Designing a minibinder against a bacterial PadR domain

This site mixes charge with flat, greasy surface: arginines and acidic side chains lie among aromatic rings, and a binder has to accommodate them all. The target is a bacterial transcription regulator PadR N-terminal domain-containing protein, and the binder is a 66-residue minibinder. All structures and binding effects here come from computation, not experiment.

Target sequence: MSTSRPSPLALAVLATLTETPMHPYGMLQQLKARGYDEVVNVRQRTSLYQTIDRLLRDGMIAVHDTERDGAFPERTLYALTEAGHTAGQAWLHALLAEPAREFPAFGAGLAFLPLLDAEDARHQLELRIARLDAERARLETLRATAQADQVSRLFLLQNEHALVLLNAELEWARSVVEHIKIGALRWVDG

Starting binder: DKEFTEEQEELLEKAFDRVQRRLYRIFIENGGGNEEELEEYLDIYFMQIYHAFKENDPDFEDLLEF

Predicted structure:
């Protein structure tokens, strides 16, 4: 891999292998058990196996063993290579220090908002607000559960960050809805 | 770096689901065993299915039938 940006999923795979060699299904289960599926897209198993293939091809991980474990057929264990360890550190540095240019679909929706009349736009934004409120409640519950389990703030920074962003979007969206209602946001008359 | 089309990804995910459901059913029918045993079979079959699909292995459909 000579030029691509670090993949959060690739970094997540390297991270699971930092402690011990692991099978692909075990990697997935560990990511989910630690809540990392909140910030790394692991919904498609295909993406996991494609990522493992790329890391193997690039020498970032290697086949550690094809072990017989108990009575079951052999499974492939993967382990982090020295190159993978070095790359993982570099990728983490880049992910933290270098803001990526992102194009969330909602931004495109906002750019084309004038295609709707004002009442329709207000209605759609109100639907979004209700859904964002539900998502905020879900994330607050996750944080409360983790805090009850004595998980330190350090391991919840990704949740904290998501809540800050959700609160900011809710505040902004509610203000836009209000400005449409009172006429402070002038609409296009066609 | 997109190796599969969206249609190919959908097909592969459906194959994963199909095999998982069959393994779960077989596992339950044989007394339920332990979860560790089911995980072992899932690892084996998912890896085989992925590689067979990627390589256009003519035996791909056979992996889905057991």
């Amino acid at each position: 891999m000579s030029t691509s940006r670090p993949s959060p999923l690739a970094l997540a795979v390297l991270a699971t292998l930092t402690e011990t060699p692991m099978h692909p299904y075990g990697m997935l289960q560990q990511l989910k058990a630690r809540g990392y599926d909140e910030v790394v897209n692991v919904r498609q198993r295909t993406s996991l196996y494609q990522t493992i293939d790329r890391l193997l091809r690039d020498g970032m991980i290697a086949v550690h063993d094809t072990e017989r474990d108990g009575a079951f057929p052999e499974r492939t264990l993967y382990a982090l290579t020295e190159a993978g360890h070095t790359a993982g550190q570099a990728w983490l540095h880049a992910l933290l220090a270098e803001p990526a240019r992102e194009f969330p679909a909602f931004g495109a929706g906002l750019a084309f908002l004038p295609l709707l009349d004002a009442e329709d736009a207000r209605h759609q934004l109100e639907l979004r607000i209700a859904r964002l409120d539900a998502e905020r409640a879900r994330l607050e519950t996750l944080r409360a559960t983790a805090q009850a389990d004595q998980v330190s703030r350090l391991f919840l920074l990704q949740n904290e960050h998501a809540l800050v962003l959700l609160n900011a979007e809710l505040e902004w969206a509610r203000s836009v809805v209000e400005h449409i209602k009172i006429g402070a946001l002038r609409w296009v008359d066609g | 770096d997109k190796e599969f089309t969206e249609e190919q990804e959908e097909l592969l995910e459906k194959a994963f689901d199909r095999v998982q459901r069959r393994l779960y059913r077989i596992f339950i029918e044989n007394g339920g065993g332990n979860e560790e045993e089911l995980e072992e079979y899932l690892d084996i079959y998912f890896m085989q299915i992925y590689h067979a699909f990627k390589e256009n292995d003519p035996d791909f459909e056979d992996l889905l039938e057991f």

In the starting model, the binder's first helix lies against target Gln44, Arg45 and Thr46. Its second helix runs from target Phe72 and Arg75, past Tyr25 and Tyr49, to Asp53. Each variant mutates the best design so far and is compared with it.

1. With F16Y and F46M, the binder likely ranks below the starting design. Binder Phe16, in the first helix, and Phe46, in the second, both pack against target Arg45 and Tyr49, and Phe46 also meets Tyr25. The variant has no reliable pose, so its contacts are unknown. Either the added hydroxyl or the loss of a rigid ring could disturb this aromatic cluster.

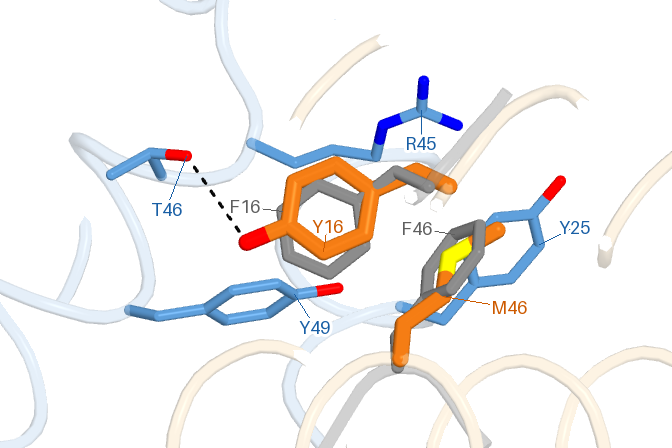
F16Y and F46M beside target Tyr25, Arg45 and Tyr49, with old side chains gray, new ones orange and target residues blue. The close-ups each come from a single predicted structure, whose polar contacts are dashed; only those that persist from model to model count as bonds in the text.

2. The E40K, L42F variant is predicted to be beneficial, and both mutations are kept. Binder Glu40 forms a salt bridge with target Arg75 but sits near the like-charged Asp69. Lys40 swaps that repulsion for one with Arg75, so charge alone does not explain the gain. Binder Phe42 packs on target Tyr25 as leucine does, perhaps helped by its broader face.

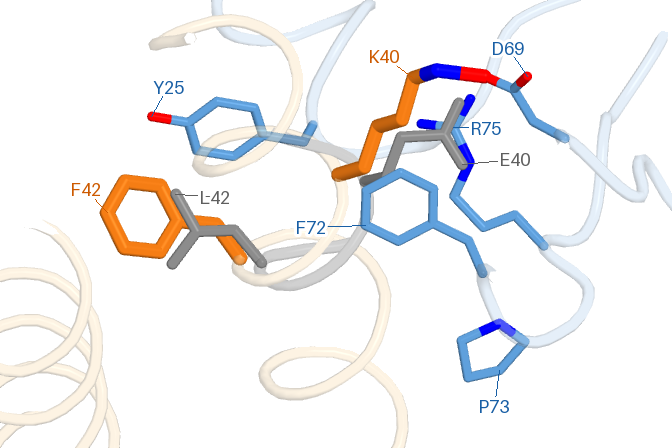
E40K and L42F with target Tyr25, Asp69, Phe72 and Arg75.

3. The E39Y and F42H changes seem to hurt predicted binding. Binder Glu39 and Phe42 both rest on target Tyr25, and the variant cannot be placed with confidence. Histidine may be too polar a replacement for the phenyl ring, or tyrosine too bulky at position 39.

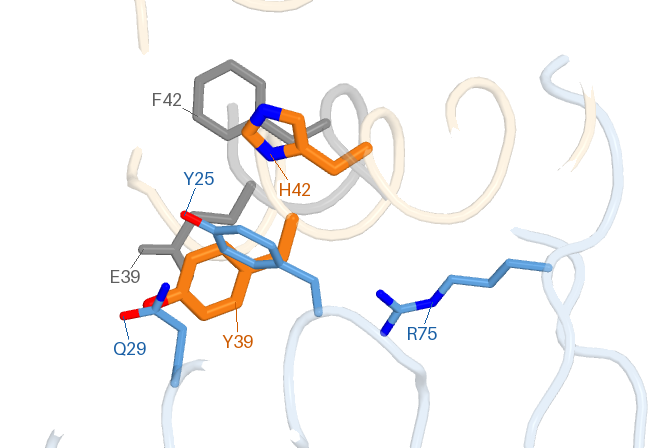
E39Y and F42H near target Tyr25 and Gln29.

4. After F16E and F46W, computed binding is sharply reduced, and no trustworthy pose emerges. Glutamate puts a charge where binder Phe16 packs against target Arg45 and Tyr49, while tryptophan demands more room than Phe46. Even beside an arginine, an acid may be a poor substitute for a packing ring.

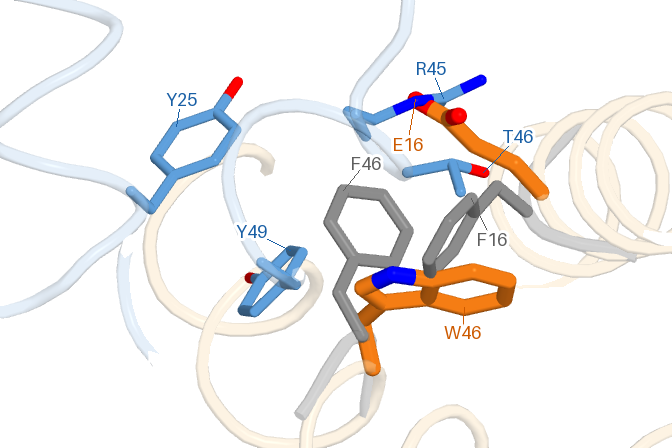
F16E and F46W laid onto the earlier design's pose, with target Tyr25, Arg45 and Tyr49.

5. With F46M and Y50H, the binder likely ranks far below the best design so far. Binder Tyr50 packs along target Tyr49, Gln50 and Asp53 and hydrogen-bonds to Asp53. The shorter histidine may not span that surface, and methionine removes the other ring this helix presents to Tyr49. The pose is too uncertain to check either idea.

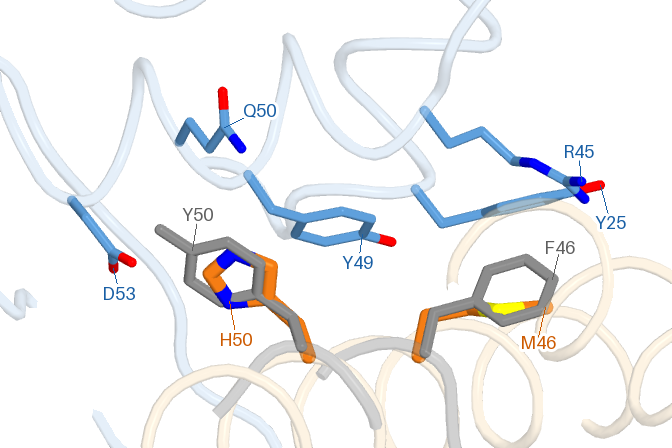
F46M and Y50H with target Tyr25, Tyr49, Gln50 and Asp53.

6. The D17Q, F46W variant is predicted to be strongly detrimental and has no dependable pose. Binder Asp17 forms a salt bridge with target Arg45, which neutral glutamine cannot replace. Tryptophan again enlarges position 46, so both mutations alter the surroundings of the same arginine.

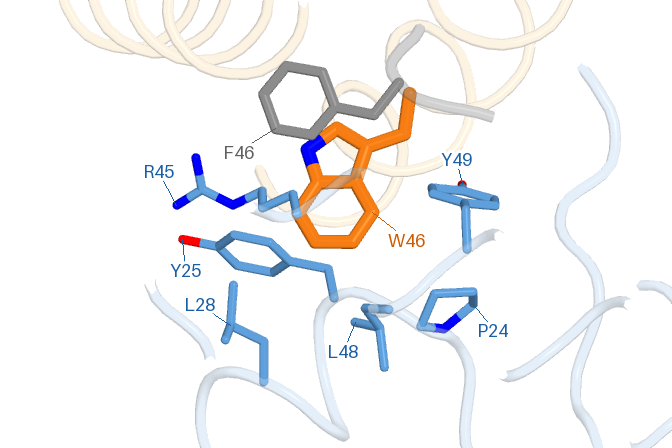
F46W among target Tyr25, Leu28, Arg45 and Tyr49.

7. The E13T and F42D changes seem to hurt badly in the prediction, which leaves the binder's placement unresolved. Binder Glu13 pairs with target Arg45 and hydrogen-bonds to Thr46 and to the backbone of both. Threonine lacks its reach and its carboxylate. Aspartate meanwhile replaces the ring lying on target Tyr25 with a small, charged group.

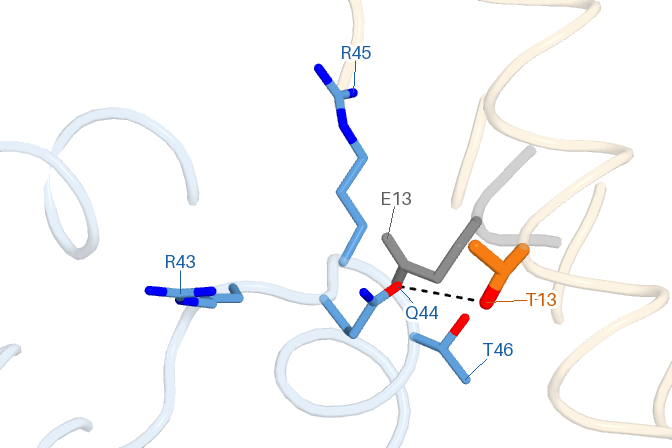
E13T beside target Gln44, Arg45 and Thr46.

8. After F4Y and Y50W, predicted binding is essentially unchanged, and neither mutation is kept. Binder Trp50 reproduces tyrosine's packing and its hydrogen bond to target Asp53, suggesting room for a larger aromatic donor. In the binder's N-terminal loop, Tyr4 retains phenylalanine's contact with target Gln50 but loses Thr46. Binder Asp1 gains a salt bridge to target Arg57.

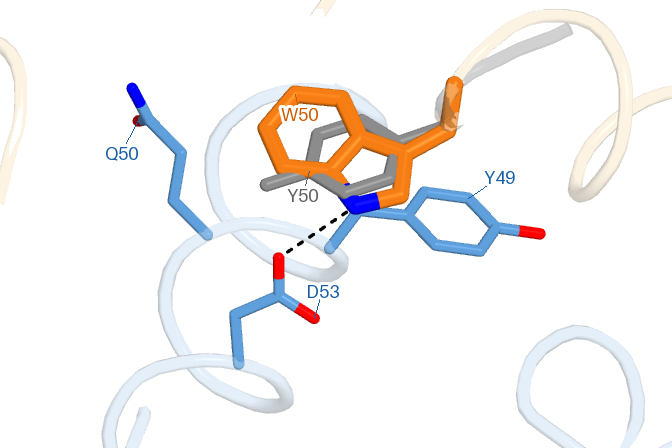
Y50W against target Tyr49, Gln50 and Asp53.

9. With E13I and F46R, the binder likely ranks far below the best design so far. Isoleucine cannot make binder Glu13's hydrogen bonds around target Arg45 and Thr46. Arginine brings positive charge to where binder Phe46 packs against Arg45. Both are plausible penalties, though the model yields no firm pose.

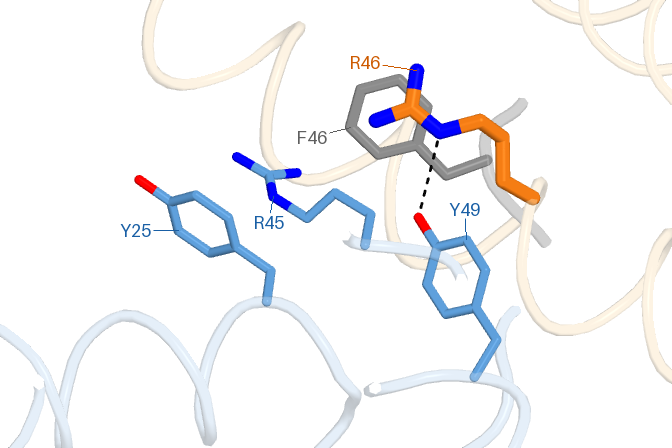
F46R near target Tyr25, Arg45 and Tyr49.

10. The D17Q, E37V variant is predicted to be detrimental, with an uncertain binding geometry. Binder Glu37 only grazes target Phe72, so the lost salt bridge between binder Asp17 and target Arg45 is the more obvious suspect. Valine is a poor helix former, however, and could contribute.

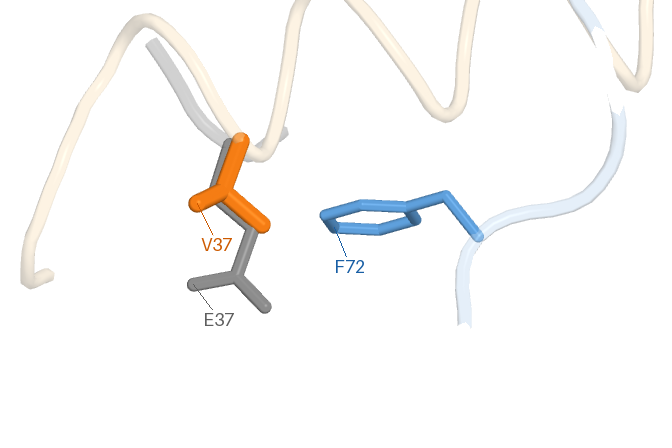
E37V beside target Phe72.

11. The E13D and M47S changes seem to do little to predicted binding and are not kept. Binder Asp13 preserves the hydrogen bonds to target Thr46 and the nearby backbone but loses the salt bridge to Arg45. Binder Ser47 gives up methionine's packing on target Tyr78 and hardly reaches Tyr49, while binder Phe16 gains contact with Thr46. The lost interactions appear dispensable in this combination.

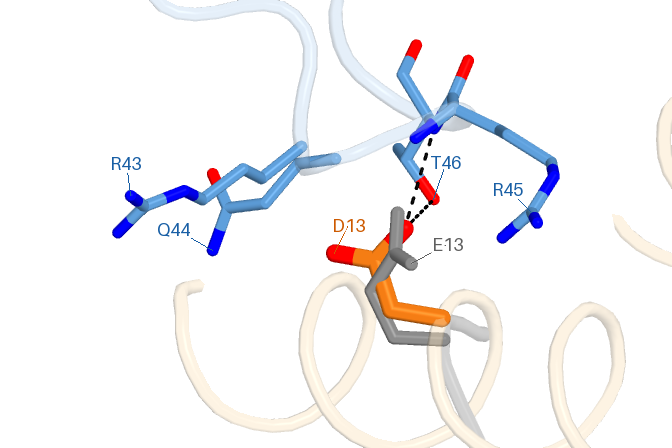
E13D with target Gln44, Arg45 and Thr46.

12. After F4L and L12A, computed binding is reduced. Binder Leu4 still packs on target Thr46 and Gln50 and adds a backbone hydrogen bond to Gln50, but Ala12 only brushes Thr46, which leucine covers. Elsewhere, binder Glu3, Glu9 and Glu13 gain contacts, and Met47 loses target Tyr78. The gains apparently fail to offset thinner hydrophobic packing.

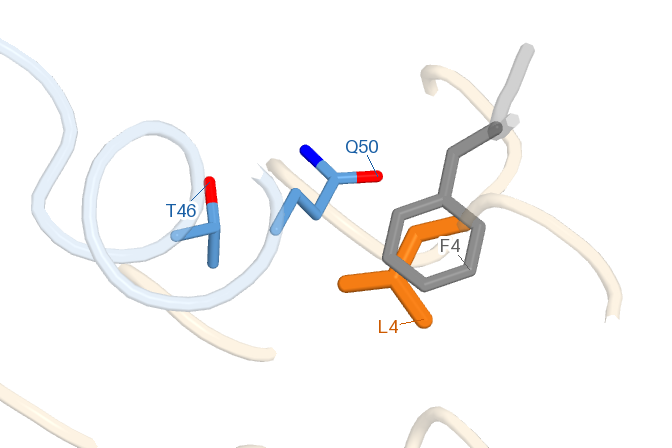
F4L next to target Thr46 and Gln50.

13. With Y24E and M47E, the binder likely ranks above the best design so far, and both mutations are carried forward. Binder Glu47 trades methionine's packing on target Tyr49 and Tyr78 for a hydrogen bond to Thr76, on a strand. Binder Phe16 also picks up target Thr46. Binder position 24 has no stable target contact before or after, making the new hydrogen bond the likelier, though unproven, explanation.

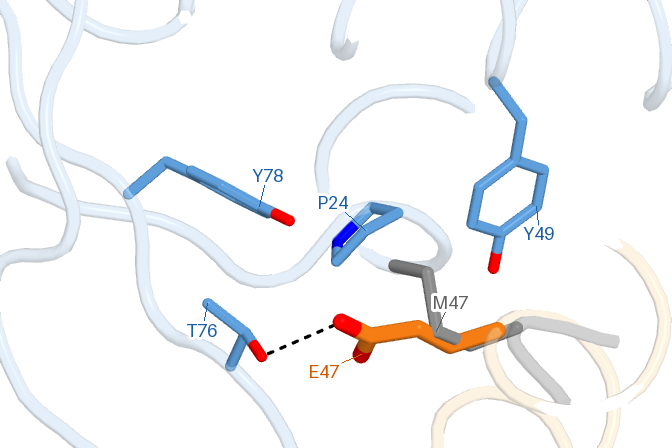
M47E among target Tyr49, Thr76 and Tyr78.

14. The E39H, I44M variant is predicted to be beneficial and becomes the best design so far. Binder His39 keeps the packing on target Tyr25. Flexible Met44 adds target Glu74 to isoleucine's contacts with Pro73 and Arg75, and binder Tyr45 now meets Phe72 and Pro73. Wider coverage of this loop may outweigh the new proximity of binder Glu37 to the like-charged target Asp69.

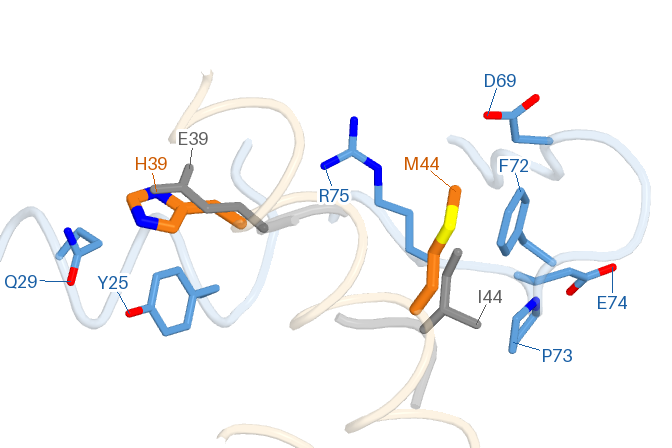
E39H and I44M with target Tyr25, Pro73, Glu74 and Arg75.

15. The F16H and K40I changes seem to hurt predicted binding severely, and no convincing pose is found. In the best design so far, binder Lys40 forms a salt bridge with target Asp69, which isoleucine cannot make. Histidine offers a smaller, more polar ring where binder Phe16 packs on target Arg45, Thr46 and Tyr49. Either loss could matter.

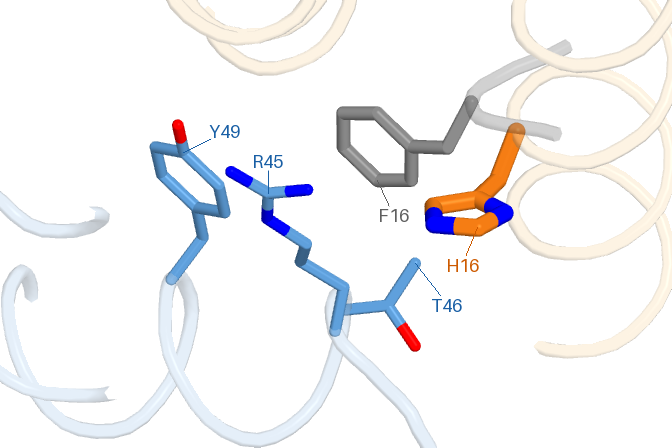
F16H beside target Arg45, Thr46 and Tyr49.

16. After R18I and E47Q, predicted binding is improved, and both mutations are kept. Binder Gln47 retains glutamate's packing on target Arg75 and hydrogen bonds to Thr76, and adds a bond to the backbone of Glu74. Its amide can donate as well as accept, which probably suits this exposed backbone. Binder position 18 makes no lasting target contact either way, and binder Glu37 no longer sits near target Asp69.

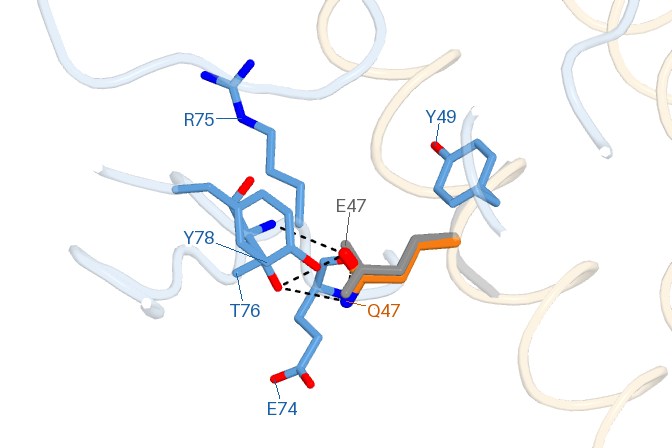
E47Q with target Glu74, Arg75 and Thr76.

This last variant is the best overall. It carries R18I, Y24E, E39H, E40K, L42F, I44M and M47Q, has a confidently modelled interface, and is predicted to bind far better than the starting design.

Final binder: DKEFTEEQEELLEKAFDIVQRRLERIFIENGGGNEEELHKYFDMYFQQIYHAFKENDPDFEDLLEF

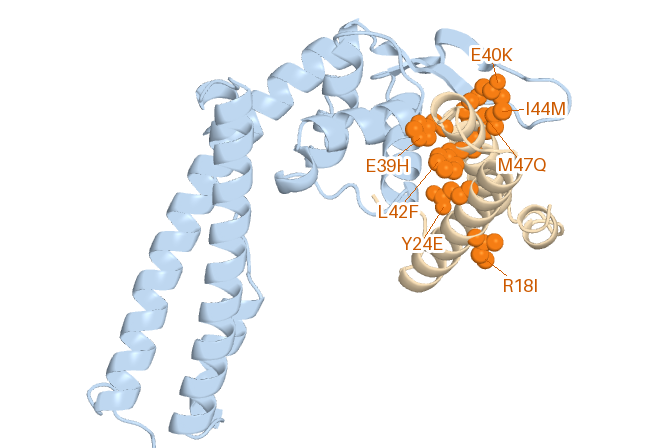
The final complex, with the target pale blue, the binder pale orange and side chains that differ from the start as orange spheres.

Because the mutations come in pairs, the preferences at individual positions are inferences. The predictions favor phenylalanine at binder positions 16 and 46, against target Arg45 and Tyr49; every variant replacing either one ranks lower. They also favor acids at binder positions 13 and 17, near target Arg45, and a large aromatic donor at position 50 for target Asp53. Binder Phe4 and Leu12 supply hydrophobic cover for target Thr46.

Along the rest of the second helix, the predictions favor binder Phe42 and His39 on target Tyr25, with His39 also hydrogen-bonding to Gln29 in the final model. Binder Lys40 pairs with target Asp69, Met44 lies along the Pro73 loop, and Gln47 bonds to Glu74 and Thr76. Binder Asp43 and Lys54, which pair with target Arg75 and Asp53, are untested. The changes to avoid appear to be resizing the ring at position 46, putting polar groups at 16 or 42, removing the carboxylate at 13 or 17, and trimming the hydrophobic side chains at 4 and 12 together.